# A helical minibinder against an Hsp20 family protein

A lone tryptophan sits among leucines and a phenylalanine in a helical stretch of the target, an Hsp20/alpha crystallin family protein from Bacillaceae. That stretch and the neighboring strands form the site for a 92-residue minibinder. All structures and binding effects here come from prediction, with none measured in the laboratory.

Target: MSFENLEKIFQFHENPTNEKLWNNLFQDASQQAFFSNRNSIKSNNQFPPCDFYVKDGHYFIEVELPGIMSENIGIKCEGNELHIAGQYKTLHEEYAYYLKERQNRSFHKVITLPTTFIKEDISCELKYGILSVKIPQP

Starting binder: SMRVLKDAIEDFKEMLRERGLKDYLKEAEELEKKAYEGDLDAILEYIEVAKDVIRYAKNNPRDEDLYNIAFWVAALLIDLYEEAEKEAAAAQ

This is the structural model for those sequences.
Amino acid sequence: MSFENLEKIFQFHENPTNEKLWNNLFQDASQQAFFSNRNSIKSNNQFPPCDFYVKDGHYFIEVELPGIMSENIGIKCEGNELHIAGQYKTLHEEYAYYLKERQNRSFHKVITLPTTFIKEDISCELKYGILSVKIPQP
Amino acid sequence: SMRVLKDAIEDFKEMLRERGLKDYLKEAEELEKKAYEGDLDAILEYIEVAKDVIRYAKNNPRDEDLYNIAFWVAALLIDLYEEAEKEAAAAQ
Repeated sequence: MSFENLEKIFQFHENPTNEKLWNNLFQDASQQAFFSNRNSIKSNNQFPPCDFYVKDGHYFIEVELPGIMSENIGIKCEGNELHIAGQYKTLHEEYAYYLKERQNRSFHKVITLPTTFIKEDISCELKYGILSVKIPQP
Repeated sequence: SMRVLKDAIEDFKEMLRERGLKDYLKEAEELEKKAYEGDLDAILEYIEVAKDVIRYAKNNPRDEDLYNIAFWVAALLIDLYEEAEKEAAAAQ
């Protein structure tokens, strides 16, 4: 599998002056409690579908995002969590729809790795509707 | 990009409207023009609105779609804040 440079996949900026804003956002957005989904059994849950596995000394995260543009995906490291957020924009107000089944929808997937990692460790590829993220094991 | 942010904000406002969250919608509408113009205070205030909506979506009732768009908007606004802050610093 060939991975391209991260400049093709949007990554949220990381610098010291805005870490307070990111930290405050992550505090409010406690991901583990939300995804436990204690009040829902239908669990439509886990959009977008994602696999997390280890192979050849690397962690791989594969996310099904057919037709998404790379500008509509954001990735950020937070400790040992990989955050993948974004939006499908499929609704166009100027169109007159006779059928509208492709969902206009946002997402936020959080993958907890066994170890911490930094932005420089991440390799990403968006190909054939799959976002692939590769992170070396320590 | 500004296009991605505007698309996100339009979806955010529509979700607020659909859910009858009129106070949040009003705040968002009052802040968006100044935020698009790079007004640092307006961007920070808008981020606070998005964070309040995140808290709402987690608890009353759990609303994953509202949570996701609010998080996406907040993240994009943090990036906008960084760019606007750099421009303000360079102008001094």

The binder initially lays helix 4 across the site, from the target's Ser106 to its Trp22 and Asn18. Helix 3 runs beside the target's Asp28, and helix 1 reaches its Lys89. Each design modifies the running best, and changes always refer to binder residues.

## Helix 4 across the site

The first design combines Glu37 to Lys with Ile69 to Asn, and is predicted to bind more avidly than the starting binder. Position 37, on helix 2, makes no lasting target contact either way. Ile69 packs against the target's Ser106 and hydrogen-bonds to it through the backbone; Asn69 has a hydrogen bond without the packing. A polar side chain plausibly suits a serine neighbor, though neither change is tested alone. Both carry forward.

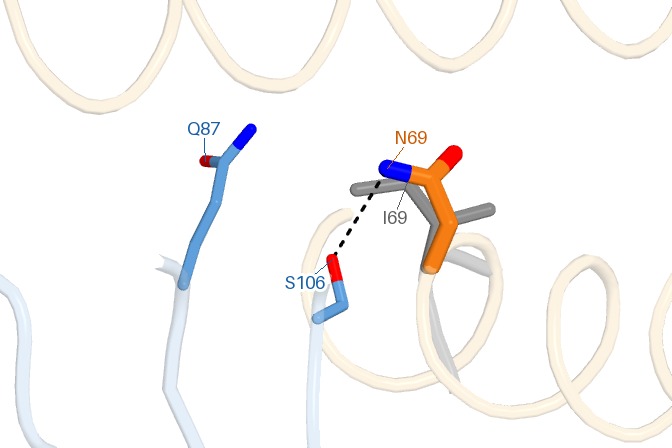
Ile69 to Asn beside the target's Gln87 and Ser106, with the old side chain gray, the new one orange and target residues blue. Here and below, any dashes link polar atoms that lie close in one sampled model; the discussion ignores those that don't recur across predictions.

With Trp72 to Lys and Glu82 to Asp, the predicted hold on the target loosens sharply. No reliable pose emerges, so we can only consider what is removed. Trp72 lies across the target's strands, including Ile73, Ala85 and Gly86, and hydrogen-bonds to its Gln87. Glu82 hydrogen-bonds to the target's Asn18 and Trp22. Lysine lacks the flat ring and aspartate has less reach, so either could be responsible.

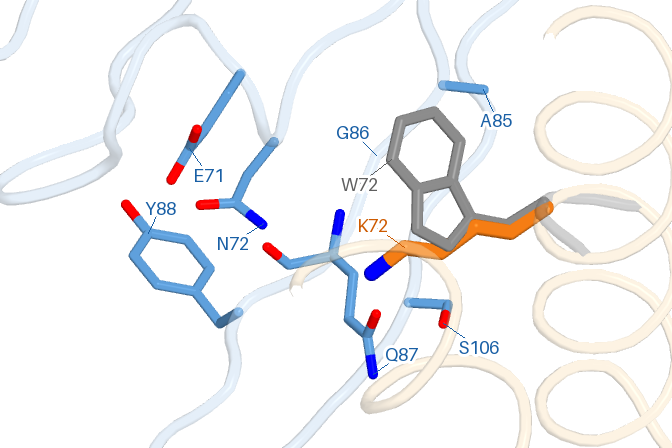
Trp72 to Lys, laid onto the earlier pose, near the target's Ala85, Gly86 and Gln87.

Predicted binding under Phe71 to Ala and Glu83 to Gln is severely impaired. Phe71 nestles among the target's Leu25, Phe26, Ala29, Ala85 and His108, whereas alanine reaches only Phe26 and His108. Helix 3 also loses polar contacts with the target's Asp28. Since position 83 stays clear of the interface, the emptied hydrophobic pocket is the likelier cause.

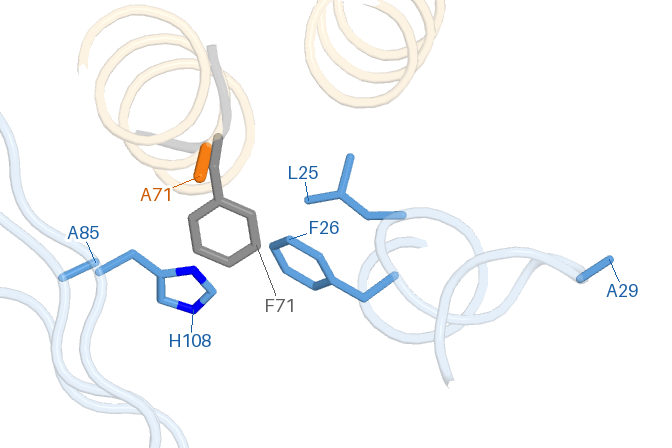
Phe71 to Ala among the target's Leu25, Phe26, Ala29, Ala85 and His108.

For Asn69 to Ala with Ala75 to Val, the prediction is reduced binding. Ala69 gives up the hydrogen bond to the target's Ser106, while Val75 packs on the target's Trp22 just as alanine does. The binder's Asp11 and Trp72 also lose hydrogen bonds to the target's Gln87. These losses may outweigh the contacts gained elsewhere.

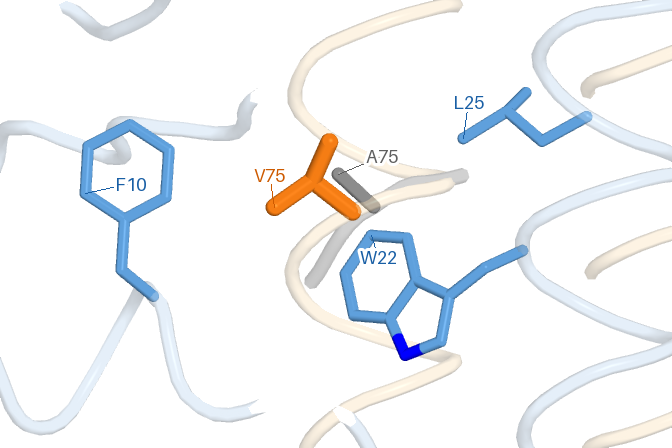
Ala75 to Val near the target's Phe10, Trp22 and Leu25.

## The flanks of helix 4

The design with Arg62 to Tyr, Asp79 to Val and Leu80 to Ala performs better than the running best in the prediction. In the loop before helix 4, an arginine that only grazes the target's Lys42 becomes a tyrosine resting on its Phe34. Asp79 scarcely meets the target, but Val79 packs on its Trp22. Position 80 makes no steady contact. Replacing charges with groups that cover aromatic surface is a reasonable explanation, although the credit cannot be divided. All three changes carry forward.

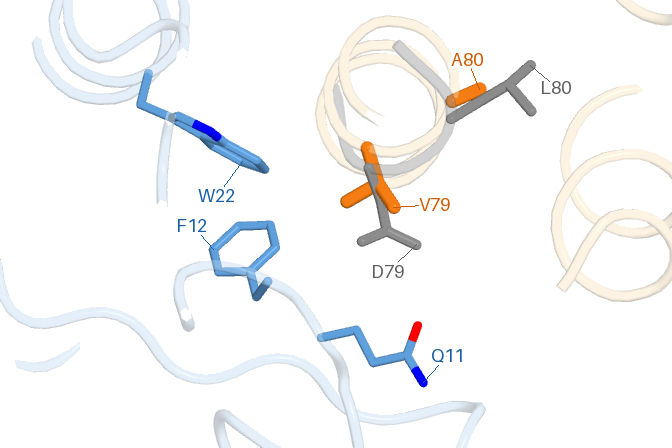
Asp79 to Val and Leu80 to Ala, with the target's Gln11, Phe12 and Trp22.

A variant carrying Asp11 to Glu, Ile54 to Lys and Lys58 to Trp is expected to bind far less avidly than the running best. The model cannot place it with confidence. On helix 1, Asp11 normally forms a salt bridge with the target's Lys89 and a hydrogen bond with its Asn104. On helix 3, Ile54 skims the target's Leu25, and Lys58 engages its Asp28 backbone and Phe34. Altered reach, a charge beside leucine or crowding by tryptophan could each contribute.

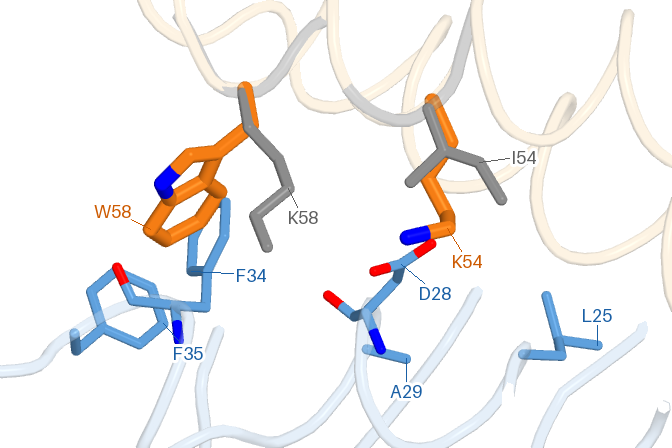
Lys58 to Trp and Ile54 to Lys, laid onto the earlier pose, near the target's Leu25, Asp28 and Phe34.

## Facing the target's helical stretch

With Ile78 to Phe, the binder's modelled grip loosens. Isoleucine fits against the target's Leu21, Trp22 and Leu25; phenylalanine loses Leu25. The binder's Leu44 and Tyr81 also come off the target's Leu21, suggesting that the rigid ring disturbs the packing around it.

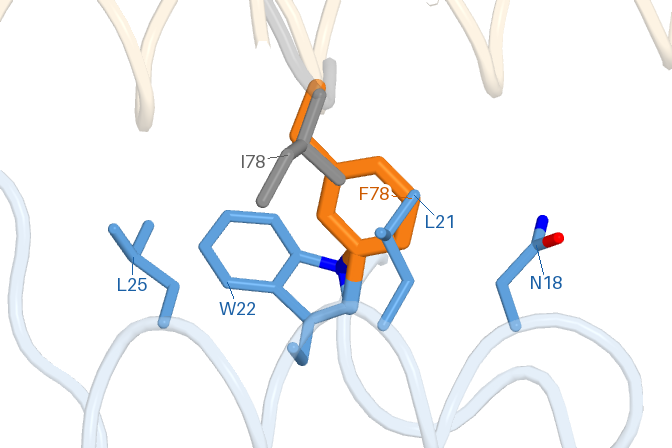
Ile78 to Phe against the target's Leu21, Trp22 and Leu25.

Binding under Asp11 to Thr and Glu82 to His is predicted to suffer badly. Thr11 reduces the salt bridge with the target's Lys89 to a hydrogen bond and loses its Asn104. His82 packs on the target's Asn15 and Asn18 but drops the hydrogen bond to its Trp22. Both carboxylates appear well matched to their donors, and we cannot tell which matters more.

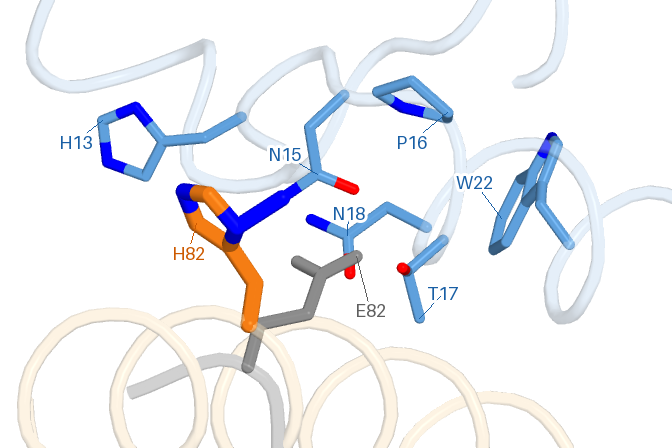
Glu82 to His near the target's Asn15, Asn18 and Trp22.

For Ala75 to Ser, the computed result is weaker binding. Both residues pack on the target's Phe12 and Trp22, so the contacts do not explain the drop. Burying a hydroxyl among aromatic rings may be costly, and serine also favors a helix less than alanine does.

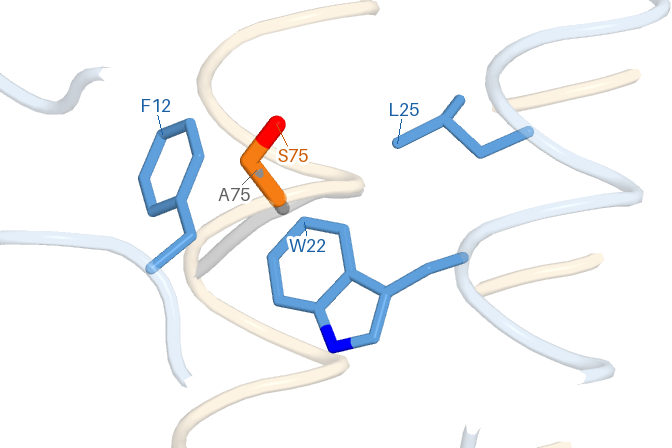
Ala75 to Ser beside the target's Phe12, Trp22 and Leu25.

## The rim of the interface

The design with Ala50 to Val, Lys58 to Ala and Tyr62 to Gln fares worse in the model than the running best. Position 50, on helix 3, has no stable target contact. Ala58 loses the target's Asp28 backbone and Phe34, and Gln62 leaves that same phenylalanine for Ser36. The binder's Tyr67 also releases the target's His108. Uncovering Phe34 probably contributes to the decline.

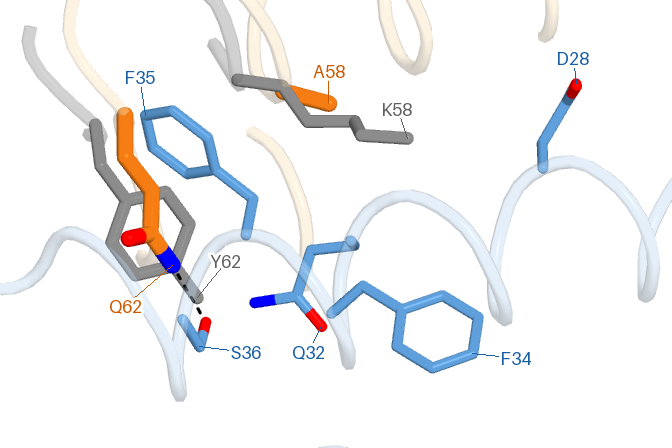
Tyr62 to Gln and Lys58 to Ala near the target's Asp28, Phe34 and Ser36.

Combining Arg3 to Tyr, Lys51 to Glu and Tyr81 to Trp gives a variant predicted to bind about as well as the running best. Tyr3, on helix 1, forfeits a salt bridge to the target's Glu71, and position 51 only brushes the target with either charge. Trp81 adds the target's Thr17 to existing contacts with its Asn18 and Leu21. Gains and losses may cancel, or all may be minor. The changes are not kept.

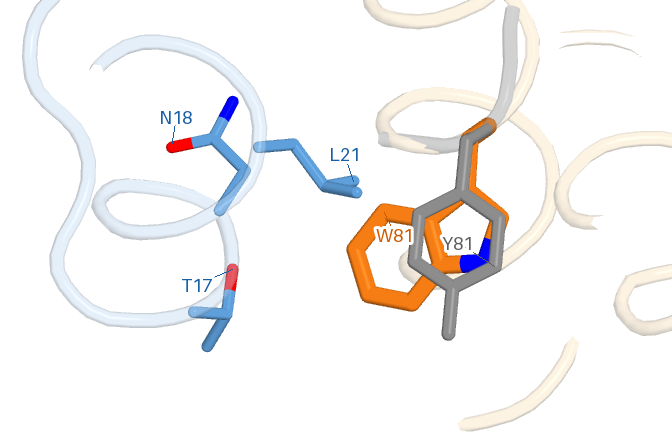
Tyr81 to Trp beside the target's Thr17, Asn18 and Leu21.

## Along the target's strands

With Asn68 to Ile, the predicted hold becomes much weaker. Isoleucine retains the packing on the target's Ser106 and Phe107 and extends to its His108, but the binder's Tyr67 loses both its packing and its hydrogen bond there. The branched, nonpolar side chain seems to displace a useful neighbor at a strand edge better suited to an amide.

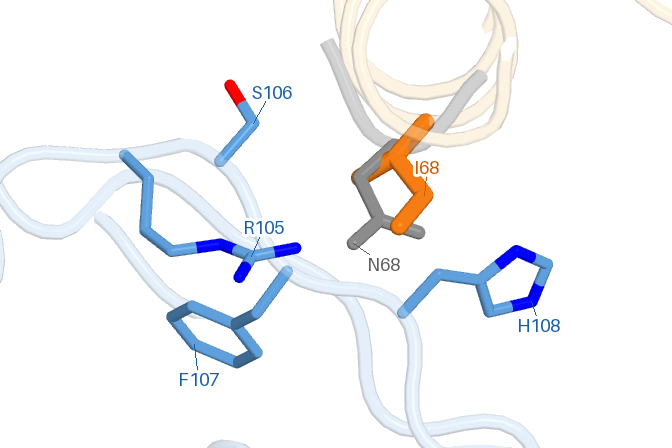
Asn68 to Ile beside the target's Ser106, Phe107 and His108.

Modelled binding under Ala75 to Trp is improved. Alanine touches only the target's Phe12 and Trp22. The indole leaves Phe12 but spans the target's Trp22 and Phe26 on the helical side and its Gly74, Ile75, Lys76 and Ala85 on the strands. It apparently fills a hollow that alanine, serine and valine cannot reach across. The gain comes despite the loss of the binder's Asn69 hydrogen bond to the target's Ser106, and the change carries forward.

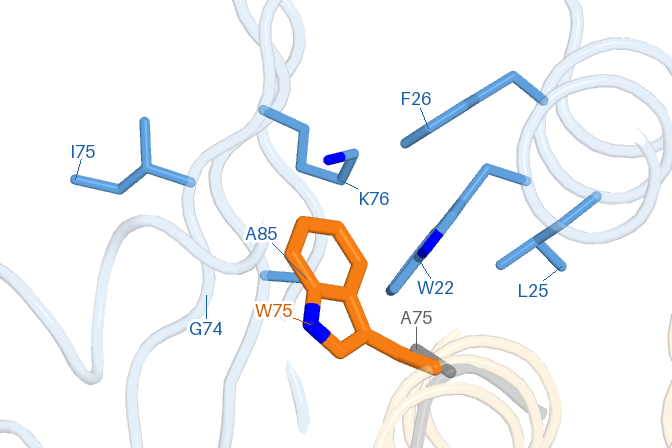
Ala75 to Trp among the target's Trp22, Phe26, Gly74, Ile75, Lys76 and Ala85.

Asp7 to Tyr together with Glu64 to Asn is expected to reduce binding. Like the aspartate, Tyr7 packs on the target's Lys89, and it adds packing on Gln87 and a hydrogen bond to Asn104. However, the binder's Asp11 loses its own bonds to Lys89 and Asn104, which may be a poor exchange. Position 64, early in helix 4, hardly touches the target in either form.

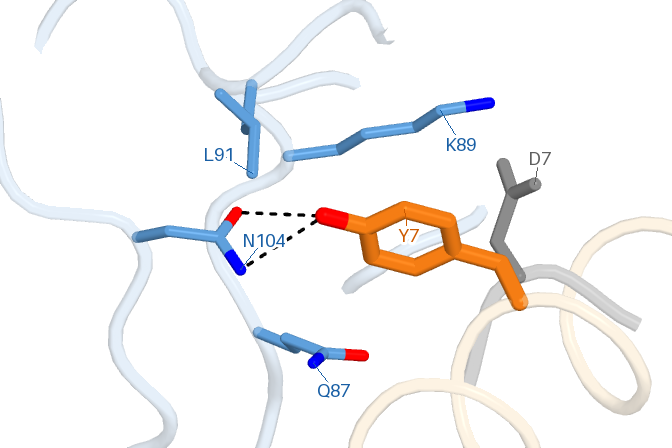
Asp7 to Tyr near the target's Gln87, Lys89 and Asn104.

## The hydrophobic face and its surroundings

The Ile78 to Trp variant performs worse than the running best in the prediction. Tryptophan picks up the target's Asn18 but, like phenylalanine, loses its Leu25. The binder's Val79 and Glu82 stop packing on the target's Trp22, and Tyr81 leaves its Leu21. Both aromatic replacements suggest that this position has little room to spare.

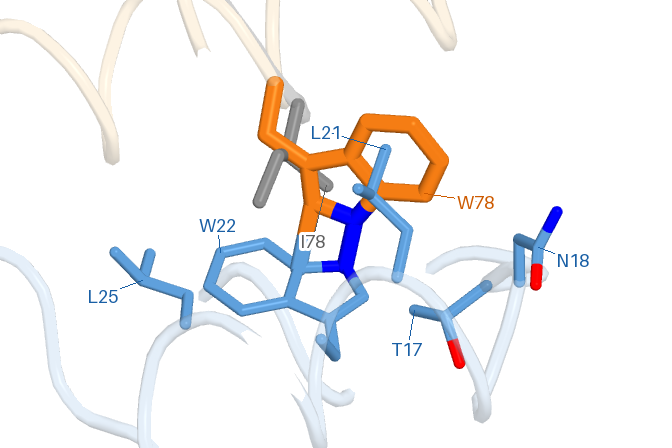
Ile78 to Trp near the target's Asn18, Leu21, Trp22 and Leu25.

With Arg55 to Lys and Trp72 to Met, the binder is predicted to bind less avidly than the running best. On helix 3, Lys55 keeps the charge but loses the salt bridge to the target's Asp28. Met72 covers only the target's Ala85 and Gly86, giving up the wider strand surface and the Gln87 hydrogen bond. Shape probably matters at both positions, beyond charge or hydrophobicity.

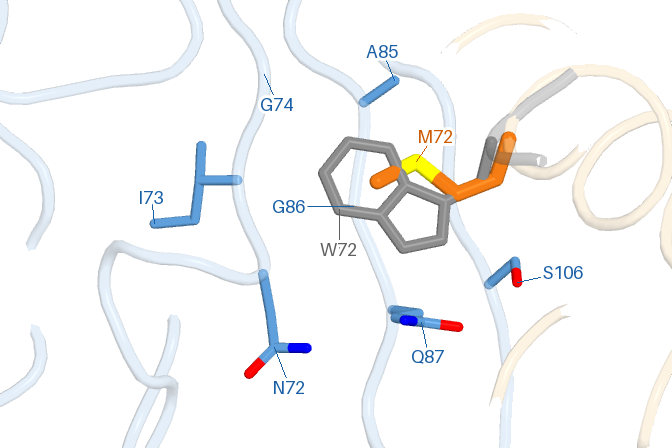
Trp72 to Met over the target's Ile73, Ala85, Gly86 and Gln87.

With Lys51 to Tyr and Glu85 to Leu, the predicted hold is essentially unchanged. Tyr51 turns a glancing contact into packing on the target's Asn24 and Leu25 and a hydrogen bond to its Leu21 backbone. Leu85, late in helix 4, surrenders a hydrogen bond to the target's Asn18. The effects may offset each other, and neither change is retained.

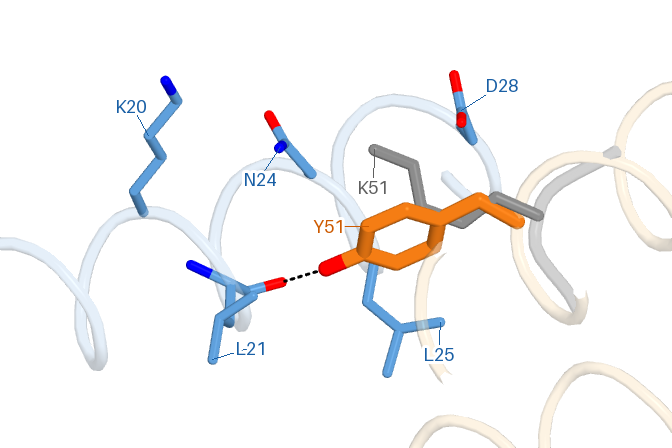
Lys51 to Tyr beside the target's Leu21, Asn24 and Leu25.

Computed binding under Lys86 to Phe is preserved. Neither side chain makes a steady target contact from this end of helix 4, so the ring presumably has nothing to bury against. The running best stands.

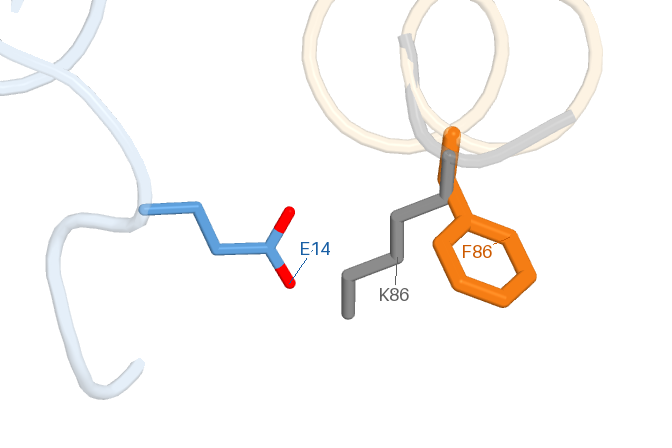
Lys86 to Phe, with the target's Glu14.

## What the target wants

The best design overall carries Glu37 to Lys, Arg62 to Tyr, Ile69 to Asn, Ala75 to Trp, Asp79 to Val and Leu80 to Ala. It is predicted to bind far better than the start, with a confidently modelled interface.

Final binder: SMRVLKDAIEDFKEMLRERGLKDYLKEAEELEKKAYKGDLDAILEYIEVAKDVIRYAKNNPYDEDLYNNAFWVAWLLIVAYEEAEKEAAAAQ

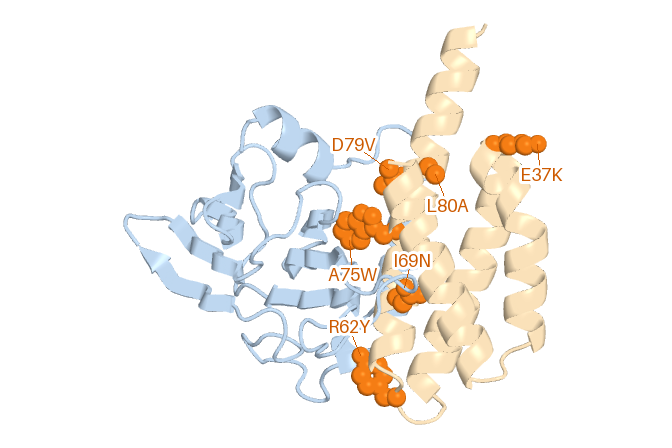
The final complex, with the target pale blue, the binder pale orange and side chains that differ from the start as orange spheres.

The predictions favor a hydrophobic face on the binder's helix 4, sized position by position. Phe71 fills the pocket by the target's Leu25 and Phe26, Trp72 lies over the strands, and Trp75 bridges strands and helix. Against the target's Leu21 and Trp22, compact aliphatic residues suit, with Ile78 directly supported and Val79 gaining as part of a group.

Around that face, the models favor the binder's Asn68 beside Tyr67, which engages the target's His108, and an aromatic at 62 against the target's Phe34. They also favor keeping the binder's charged contacts, though these are only tested in combinations: Asp11 to Lys89, Arg55 to Asp28, Lys58 to the Asp28 backbone and Glu82 to Trp22. Binder positions 3, 51, 81, 85 and 86 look more tolerant.

The predictions argue against shrinking the binder's rings at 71 or 72, and against serine at 75, aromatics at 78 or isoleucine at 68. Added bulk is favored where it fills empty space without pushing neighboring side chains off the target.